Substitutions in a minibinder against an HK97 gp10 family phage protein

The target, an HK97 gp10 family phage protein or one domain of it: MDTEGEFAPATAAAARERYAALGSTAQVVVREVAKAMAMDADEYDRRVTNGVIETARDALFASLLEVRVGSRTEYESWLAEEGYDETAVEEVGSEHVGNVVWHAAPTGAVVAATFQDERRAAVGTLRRQAFGRVYRDLVAGSGDDDEADADGGDDADSGPDER

The starting binder, 64 residues long: DEEEEDEDAFAIRELRRLSRGFKEIFLEVLIAIFYAIFGDDRKDDEEFIRWLRELYKALIKRIQ

Here is the predicted structure of the unmutated complex.
């Protein structure tokens, strides 16, 4: 059983804090990509939306998540030792596939996926799944105010349009 | 104030940290950004991957 990644938040607040800290990084990364693509100012204004910045921020956050990789036996033993039952687990893939990648979220959920050979791809896919299933709501406003300064999960717009 | 980094310097340091980790993870981030910017505007898969590698090299040189 292997562990990869540097971020396993113990609370929703820790997840929000890390996500908030990635805001300026996401903006810089997107700006540098646009420069490397030789976008002029007009093309930048059309293509680089708040959604693009949010996608970059989401991808950066997801890339940091701590994941475990092991056999199905190692995975099931780990669930039992940690006290997770089947209601806490969201697993994608075939139970007949021998390798599992998984992430334990601060919500008490476990997000898992099976893979055959491409471990690196499986890790990346699982991180995206964990973000979409667990963290998008936690960081966008699962404990927030209205839609004014948070994404709210369902609302794509934030404070600028509501001035 | 002397301890406060400007946002570009902080962000570039974070980008260097990510790029020094696993470059495959950094490429996944670049791929996500690319599709967010261009949507369904697709290239041939091999040409796209080659282009993405050149973009990654250019970005790494720029932020060093």

The site was largely helical, with a nonpolar patch formed by the target's Val29, Val33, Met37, Val52, Ala56, Ala59 and Leu60. The binder laid its second helix across this patch through Val29, Ile33, Phe34 and Ile37, with the first and third helices also making contact. At the margins, the binder's Asp8, Arg17, Glu24 and Arg62 formed salt bridges with the target's Arg31, Glu6, Arg120 and Glu32, respectively.

All structures and outcomes here were computed from models of the interface, and none was measured. Each variant was made from the best design so far, called the parent, and compared with it.

The first variant changed the binder's Arg17 to Lys and Ile33 to Phe. Arg17 had paired with the target's Glu6, while Ile33 sat against the target's Val30, Val33 and Ala56. It came out behind in the prediction, with no reliable placement on the target. An aromatic ring may have been too bulky for that spot, though the shorter reach of lysine could also have mattered.

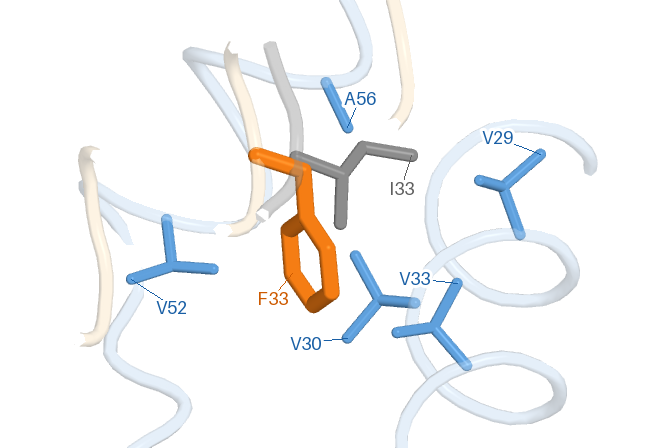
Ile33 to Phe near the target's Val30, Val33 and Ala56, with the old side chain gray, the new one orange and target residues blue. Here and below, any dashes link polar atoms that lie close in one sampled model; the description keeps to bonds found in a majority of the models.

Next came Glu24 to Arg and Glu28 to Lys. Glu24 had bridged to the target's Arg120, and Glu28 grazed Arg120 and Gly124. The prediction put this variant behind and left its position uncertain. Two new positive charges beside a target arginine plausibly turned attraction into repulsion.

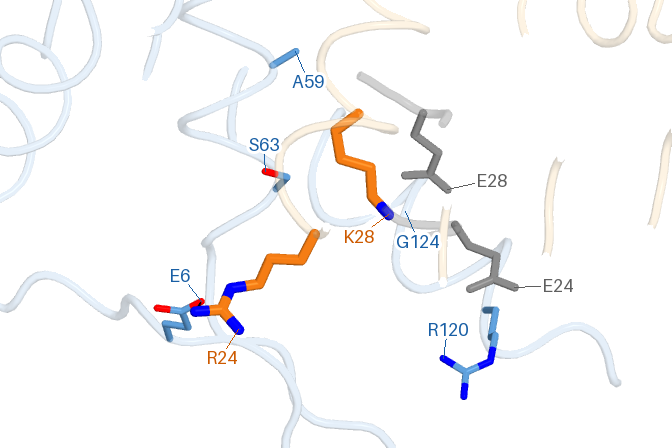
Glu24 to Arg and Glu28 to Lys, with the target's Arg120 and Gly124.

In the second helix, Ile33 to Leu was paired with Ala36 to Met. Ile33 lay on the target's Val30, Val33 and Ala56, and Ala36 on Val52 and Thr55. The pair fell behind, and no dependable complex emerged. Both side chains stayed nonpolar, so shape may have been the difficulty.

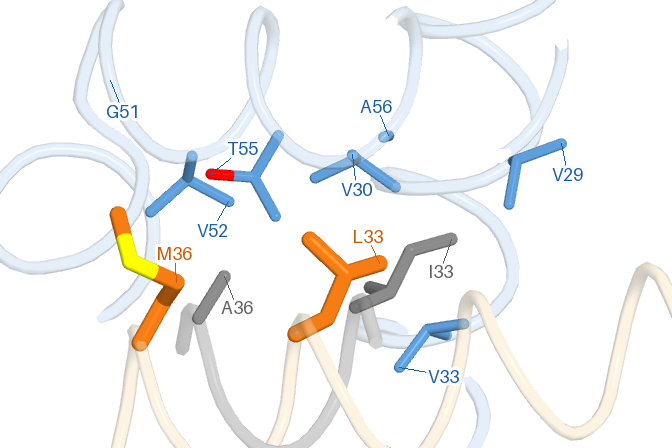
Ile33 to Leu and Ala36 to Met, with the target's Val33, Val52, Thr55 and Ala56.

Glu14 to Gly and Leu15 to Val altered the first helix, where Glu14 brushed the target's Thr25 and Leu15 rested on its Val29. This variant finished behind the parent, without a trustworthy docking position. Glycine and valine both favor helices less than the residues they replaced, which may have unsettled this segment.

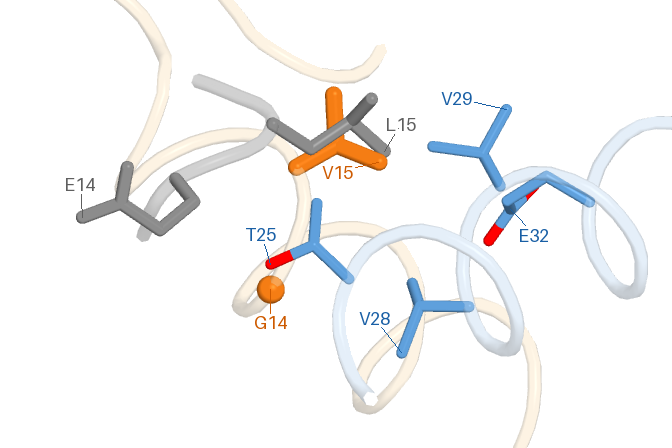
Glu14 to Gly and Leu15 to Val, with the target's Thr25 and Val29.

Phe38 to Tyr came with Leu55 to Val. Phe38 had touched the target's Met37 and Arg47, and Leu55 its Val33 and Ala36. The variant came out ahead in the prediction and became the parent. Both new residues kept the same partners, so the contacts did not explain the gain.

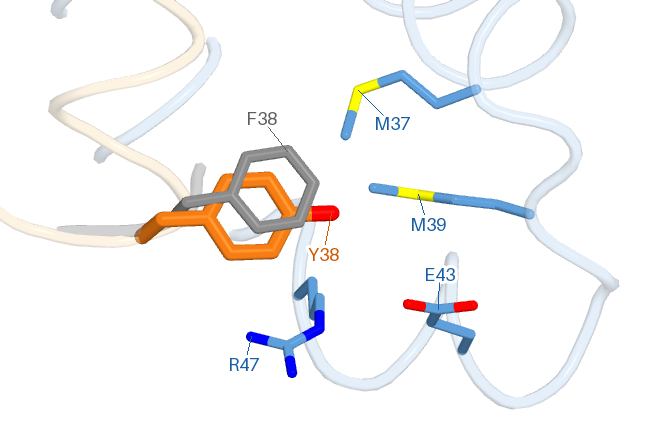
Phe38 to Tyr, with the target's Met37, Glu43 and Arg47.

In the loop before the second helix, the substitutions were Phe22 to Tyr and Glu24 to Asn. Phe22 only skimmed the target's Glu6, and in this parent Glu24 lay against Arg120 without a salt bridge. The prediction placed the pair ahead, and both were carried forward. Tyr22 settled against the target's Gly5 and Glu6, while Asn24 still met Arg120. The closer fit of the tyrosine may have helped, and a neutral residue at 24 perhaps had little to give up.

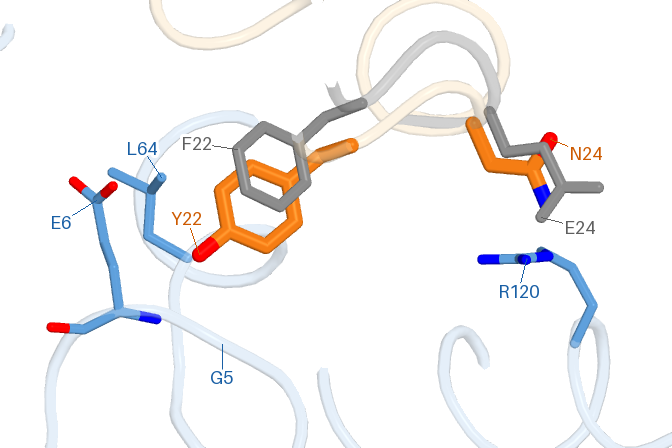
Phe22 to Tyr and Glu24 to Asn, with the target's Gly5, Glu6 and Arg120.

Ile25 to His and Leu59 to Ala replaced residues that leaned on the target's Ser63 and Glu32, respectively. This variant came out far behind and could not be placed with confidence. A more polar ring at 25 and a much shorter side chain at 59 probably cost nonpolar contact in separate places.

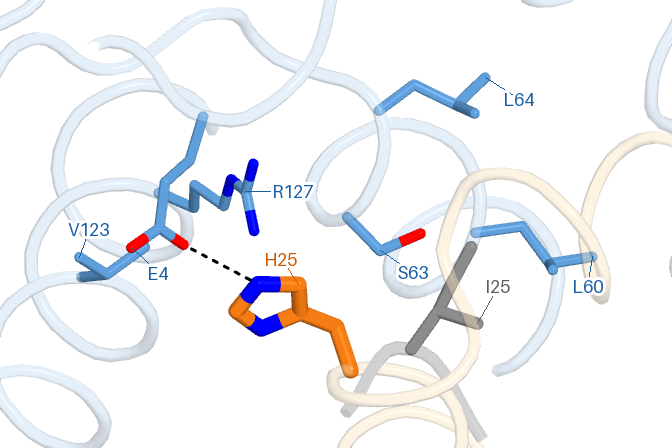
Ile25 to His, with the target's Leu60, Ser63 and Leu64.

Another variant combined Glu14 to Ser, at the light contact with the target's Thr25, and Arg17 to Gln, at the salt bridge with Glu6. It landed far behind in the prediction. Ser14 still grazed Thr25, but Gln17 found no lasting partner, and the binder's Leu15 lost its contact with Thr25. Losing the charge pair may have loosened the first helix from the target.

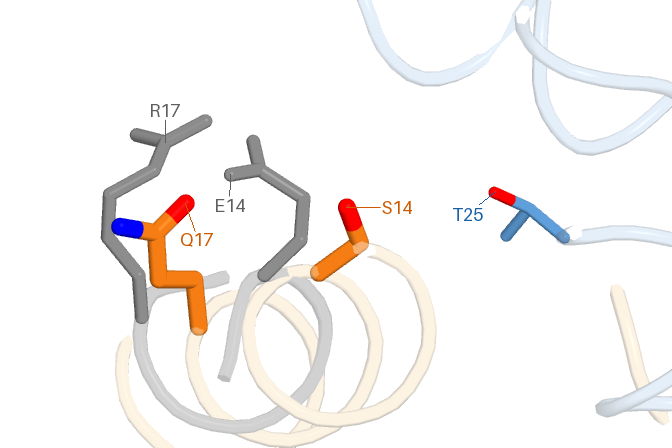
Arg17 to Gln and Glu14 to Ser near the target's Thr25, with the parent laid onto the variant's pose.

Arg17 to Leu was then tried with Leu18 to Tyr. The old residues had met the target's Glu6 and Leu64, respectively. The result was behind the parent. Tyr18 reached Leu60 as well as Leu64, and the binder's Glu14 gained a salt bridge with the target's Arg18, but Leu17 made no stable contact. The additions apparently did not make up for the missing bridge to Glu6.

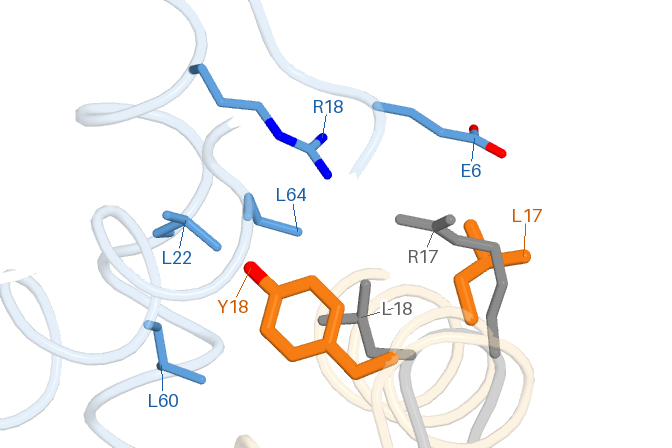
Arg17 to Leu and Leu18 to Tyr, with the target's Glu6, Arg18, Leu60 and Leu64.

Ala32 to Asp and Ala36 to Arg put charges on the second helix. Ala32 had been in faint contact with the target's Thr55 and Ala59, and Ala36 lay on Val52 and Thr55. This variant came out far ahead in the prediction and became the parent. Asp32 sat against Ala59 and formed a salt bridge with the target's Arg128, which the binder's Glu28 gave up. Arg36 stretched along Gly51, Val52 and Thr55.

Elsewhere, the binder's Tyr22, Phe26 and Phe34 picked up the target's Leu64, Val29 and Met37, while Ile33 left Val30 and Arg62 lay less closely against Glu32. The helix seems to have reseated. Aspartate offered a compact partner for Arg128, and arginine could cover surface with its stem while leaving its charge exposed, but neither could be credited alone.

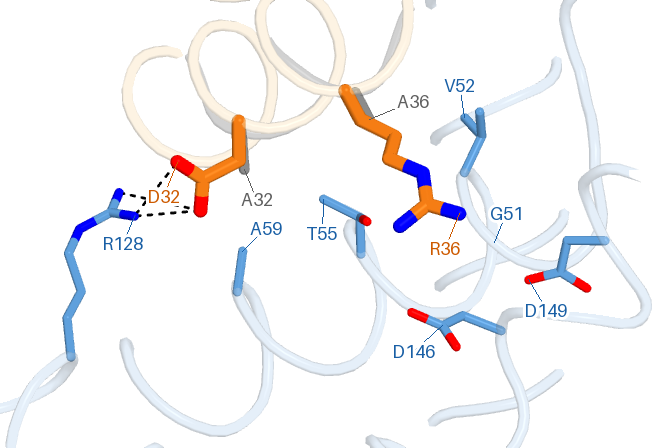
Ala32 to Asp and Ala36 to Arg, with the target's Gly51, Val52, Thr55, Ala59 and Arg128.

Tyr35 to Leu accompanied Ile37 to Met. Tyr35 had no persistent target contact, whereas Ile37 rested on the target's Arg47 and Val52. The prediction left the pair far behind. Leu35 also stayed clear of the target, and Met37 touched the target's Met39 and Val52 and made a backbone hydrogen bond to Arg47. The binder's Phe34 and Arg36 gained contacts, but its Phe26 and Val29 both left the target's Val29, and Tyr22 lost a hydrogen bond to the Glu6 backbone. A small shift in seating may have outweighed the local gains.

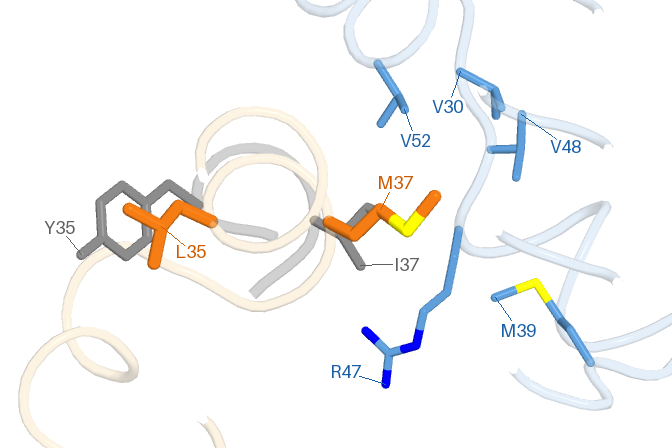
Ile37 to Met and Tyr35 to Leu, with the target's Met39, Arg47 and Val52.

The next substitutions were Leu18 to Arg and Ile37 to Leu. Leu18 lay at the fringe of the target's Glu6, Leu60 and Leu64, and Ile37 on Arg47 and Val52. The variant trailed far behind, with no convincing arrangement of the two chains. A charge beside the target's leucines could have been responsible, as could the different branching at 37.

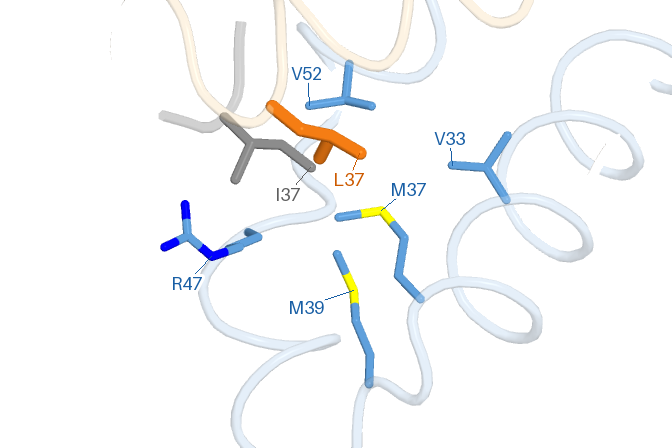
Ile37 to Leu, with the target's Met37, Met39, Arg47 and Val52.

Ile37 to Ala, at the same contact with Arg47 and Val52, was combined with Arg62 to Lys. Arg62 had bridged to the target's Glu32 and lain against Ala36 and the like-charged Lys35. This pair came out far behind, and its placement was unreliable. Alanine probably left a gap over Val52, and lysine may have been a poorer partner for Glu32.

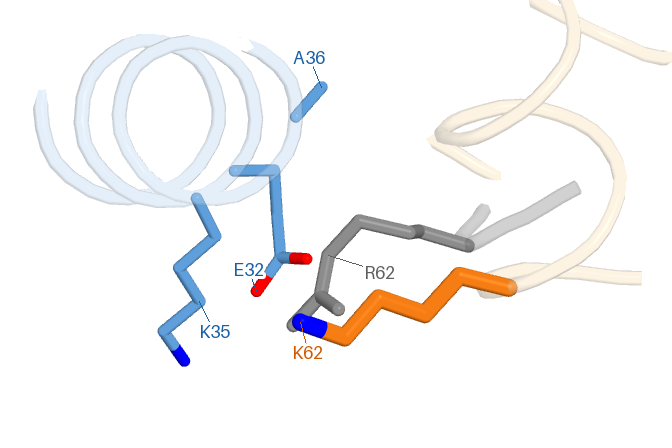
Arg62 to Lys near the target's Glu32, Lys35 and Ala36, with the variant laid onto the parent's pose.

Ala11 to Gln and Ile25 to Asn introduced two amides. Ala11 had fitted against the target's Ser24 and Val28, and Ile25 against Leu60, Ser63 and Leu64. In the prediction the variant dropped far behind and had no well-defined position. Glutamine may have crowded a close approach, while asparagine, like histidine earlier, was probably too polar for the leucines facing position 25.

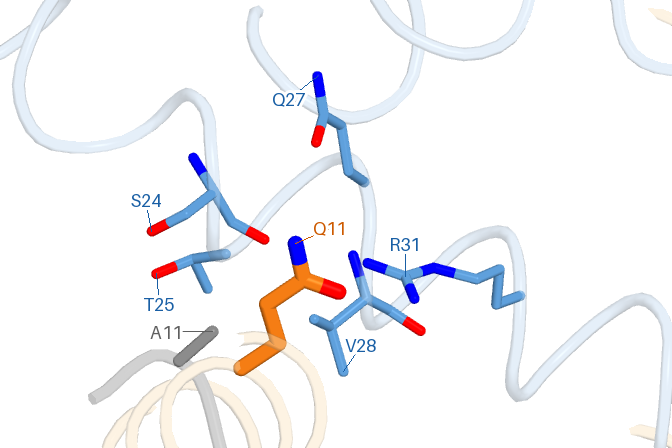
Ala11 to Gln near the target's Ser24 and Val28, with the variant laid onto the parent's pose.

Glu28 to Trp and Leu59 to Phe added aromatic bulk. Glu28 had only brushed the target's Ser63, Gly124 and Arg128, and Leu59 met Glu32 and Val33. The variant came out about level, and the parent was kept. Trp28 lay on Gly124 and Arg128, with a backbone hydrogen bond to the latter, and Phe59 extended its reach to the target's Val29. The binder's Ile12 gained Val28, but Tyr22 lost its bond to the Glu6 backbone and the two chains' Val29 residues parted. There was apparently room for the rings, at the price of other contacts.

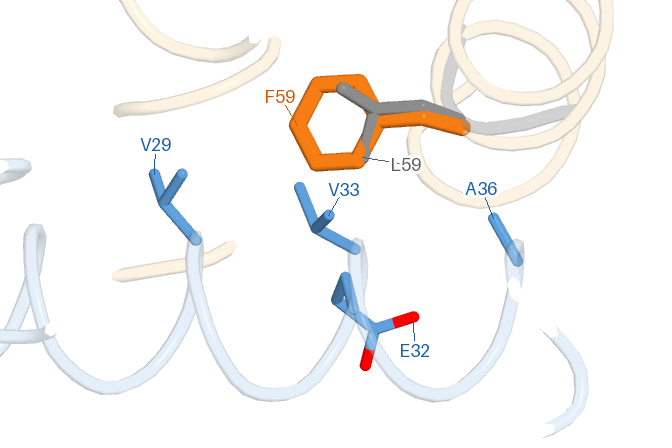
Leu59 to Phe, with the target's Val29, Glu32 and Val33.

Phe34 to Ile and Arg36 to Thr shortened residues that covered the target's Met37 and its Gly51, Val52 and Thr55, respectively. The prediction put them far behind. Ile34 only grazed Val33 and Met37, and Thr36 hydrogen-bonded to Thr55 and kept Val52 but no longer reached Gly51. The binder's Tyr22 and Phe26 also lost contacts, although Ile12, Ile37 and Leu59 gained some. The shorter side chains likely covered this part of the site less well.

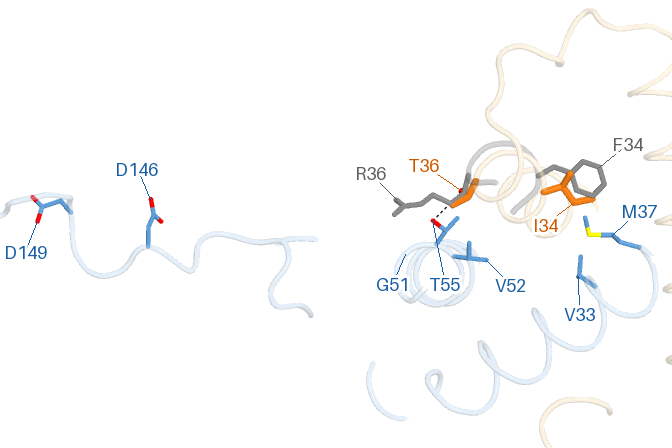
Phe34 to Ile and Arg36 to Thr, with the target's Met37, Gly51, Val52 and Thr55.

Glu14 to Leu and Arg17 to Glu returned to the glancing contact with the target's Thr25 and the salt bridge with Glu6. This variant ended far behind the parent. Leu14 remained marginal and Glu17 held no target contact. The binder's Ile37 gained Met39, but its Phe26 and Val29 lost some of their hold on the nonpolar patch. An acid facing Glu6 would be expected to repel it, which may have disturbed the wider fit.

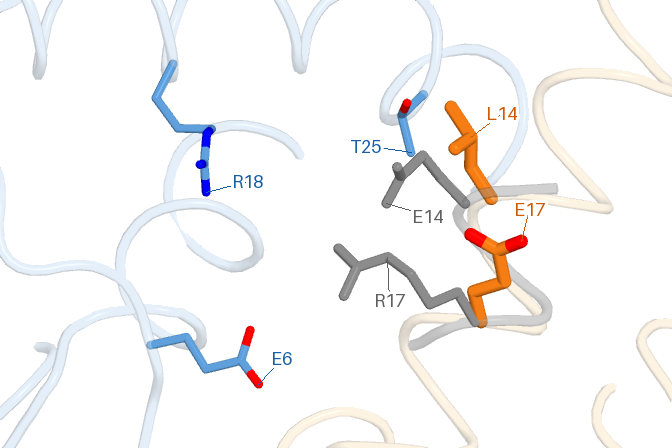
Glu14 to Leu and Arg17 to Glu, with the target's Glu6, Arg18 and Thr25.

Arg17 to Lys was tried again, now with Arg36 to Tyr. These arginines had engaged the target's Glu6 and the surface from Gly51 to Thr55. The outcome was far behind, with no secure placement. Lysine kept the charge but may have lacked the geometry for Glu6, and a rigid ring at 36 may not have followed the surface as arginine did.

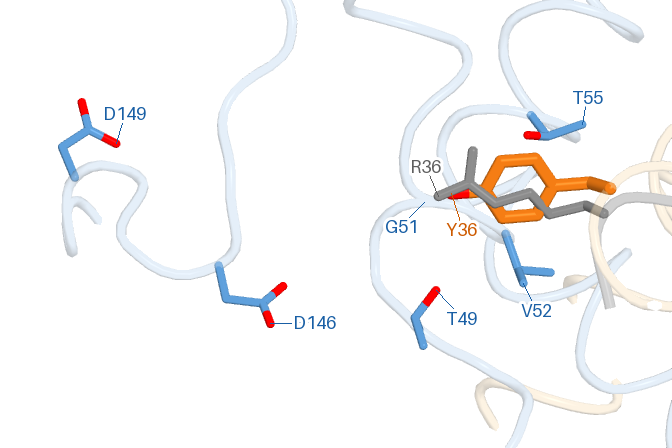
Arg36 to Tyr, with the target's Gly51, Val52 and Thr55.

Ile37 to Trp and Val55 to Tyr enlarged residues lying on the target's Arg47 and Val52 and on its Ala36 and Met37, respectively. The prediction showed essentially no change, so the parent stood. Trp37 spread over the target's Val33, Met37, Met39, Arg47 and Val52 and hydrogen-bonded to the Arg47 backbone, while Tyr55 kept the old partners. The binder's Tyr38 gained a hydrogen bond to Arg47 and Glu28 regained Arg128, but Ile33 moved from Val33 to Val52, Arg36 left Thr55, and Tyr22 lost its bond to the Glu6 backbone. Gains and losses seem to have cancelled.

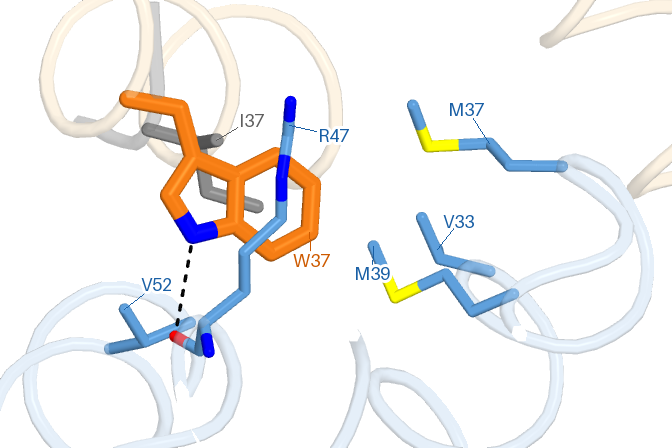
Ile37 to Trp, with the target's Val33, Met37, Met39, Arg47 and Val52.

The best design overall carried Phe22 to Tyr, Glu24 to Asn, Ala32 to Asp, Ala36 to Arg, Phe38 to Tyr and Leu55 to Val. It came out far ahead of the start in the prediction, with a confidently modelled interface.

Its sequence: DEEEEDEDAFAIRELRRLSRGYKNIFLEVLIDIFYRIYGDDRKDDEEFIRWLREVYKALIKRIQ

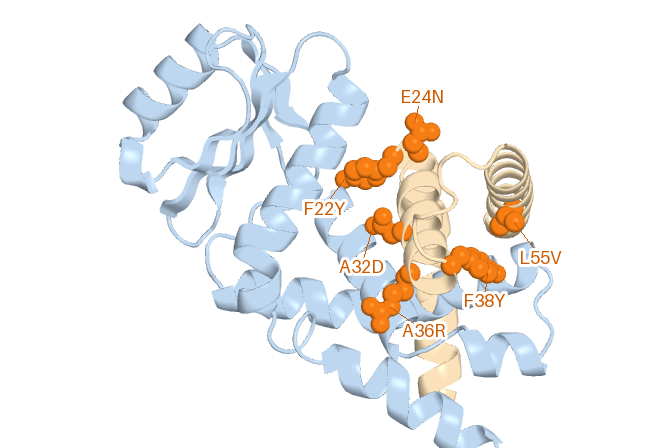
The whole final complex, with the target pale blue, the binder pale orange and the side chains that differ from the start as orange spheres.

For this target, the predictions favored a nonpolar core, with the binder's Ile25, Phe26, Val29, Ile33, Phe34 and Ile37 running from the target's Leu60 and Leu64 across Val29 and Val33 to Met37 and Val52. Small Ala11 and nonpolar Leu15, Trp51, Val55 and Leu59 flanked it. At the rim they favored matched charges, with the binder's Arg17 facing Glu6, Asp32 facing Arg128 and Arg62 facing Glu32, while the untested Asp8 faced Arg31. They also favored a long, flexible arginine at 36 and tyrosines at 22, hydrogen-bonded to Glu6, and at 38, against Arg47.

Because substitutions came in pairs, the cautions are inferences. The predictions went against every variant that replaced Arg17, and against those with polar residues at 25, positive charges at 24 and 28, reshaped side chains at 33, or smaller ones at 34, 37 or 59. Large aromatics at 28, 37, 55 and 59 were accommodated but brought no predicted advantage, so added contact appears worthwhile only when the rest of the interface stays seated.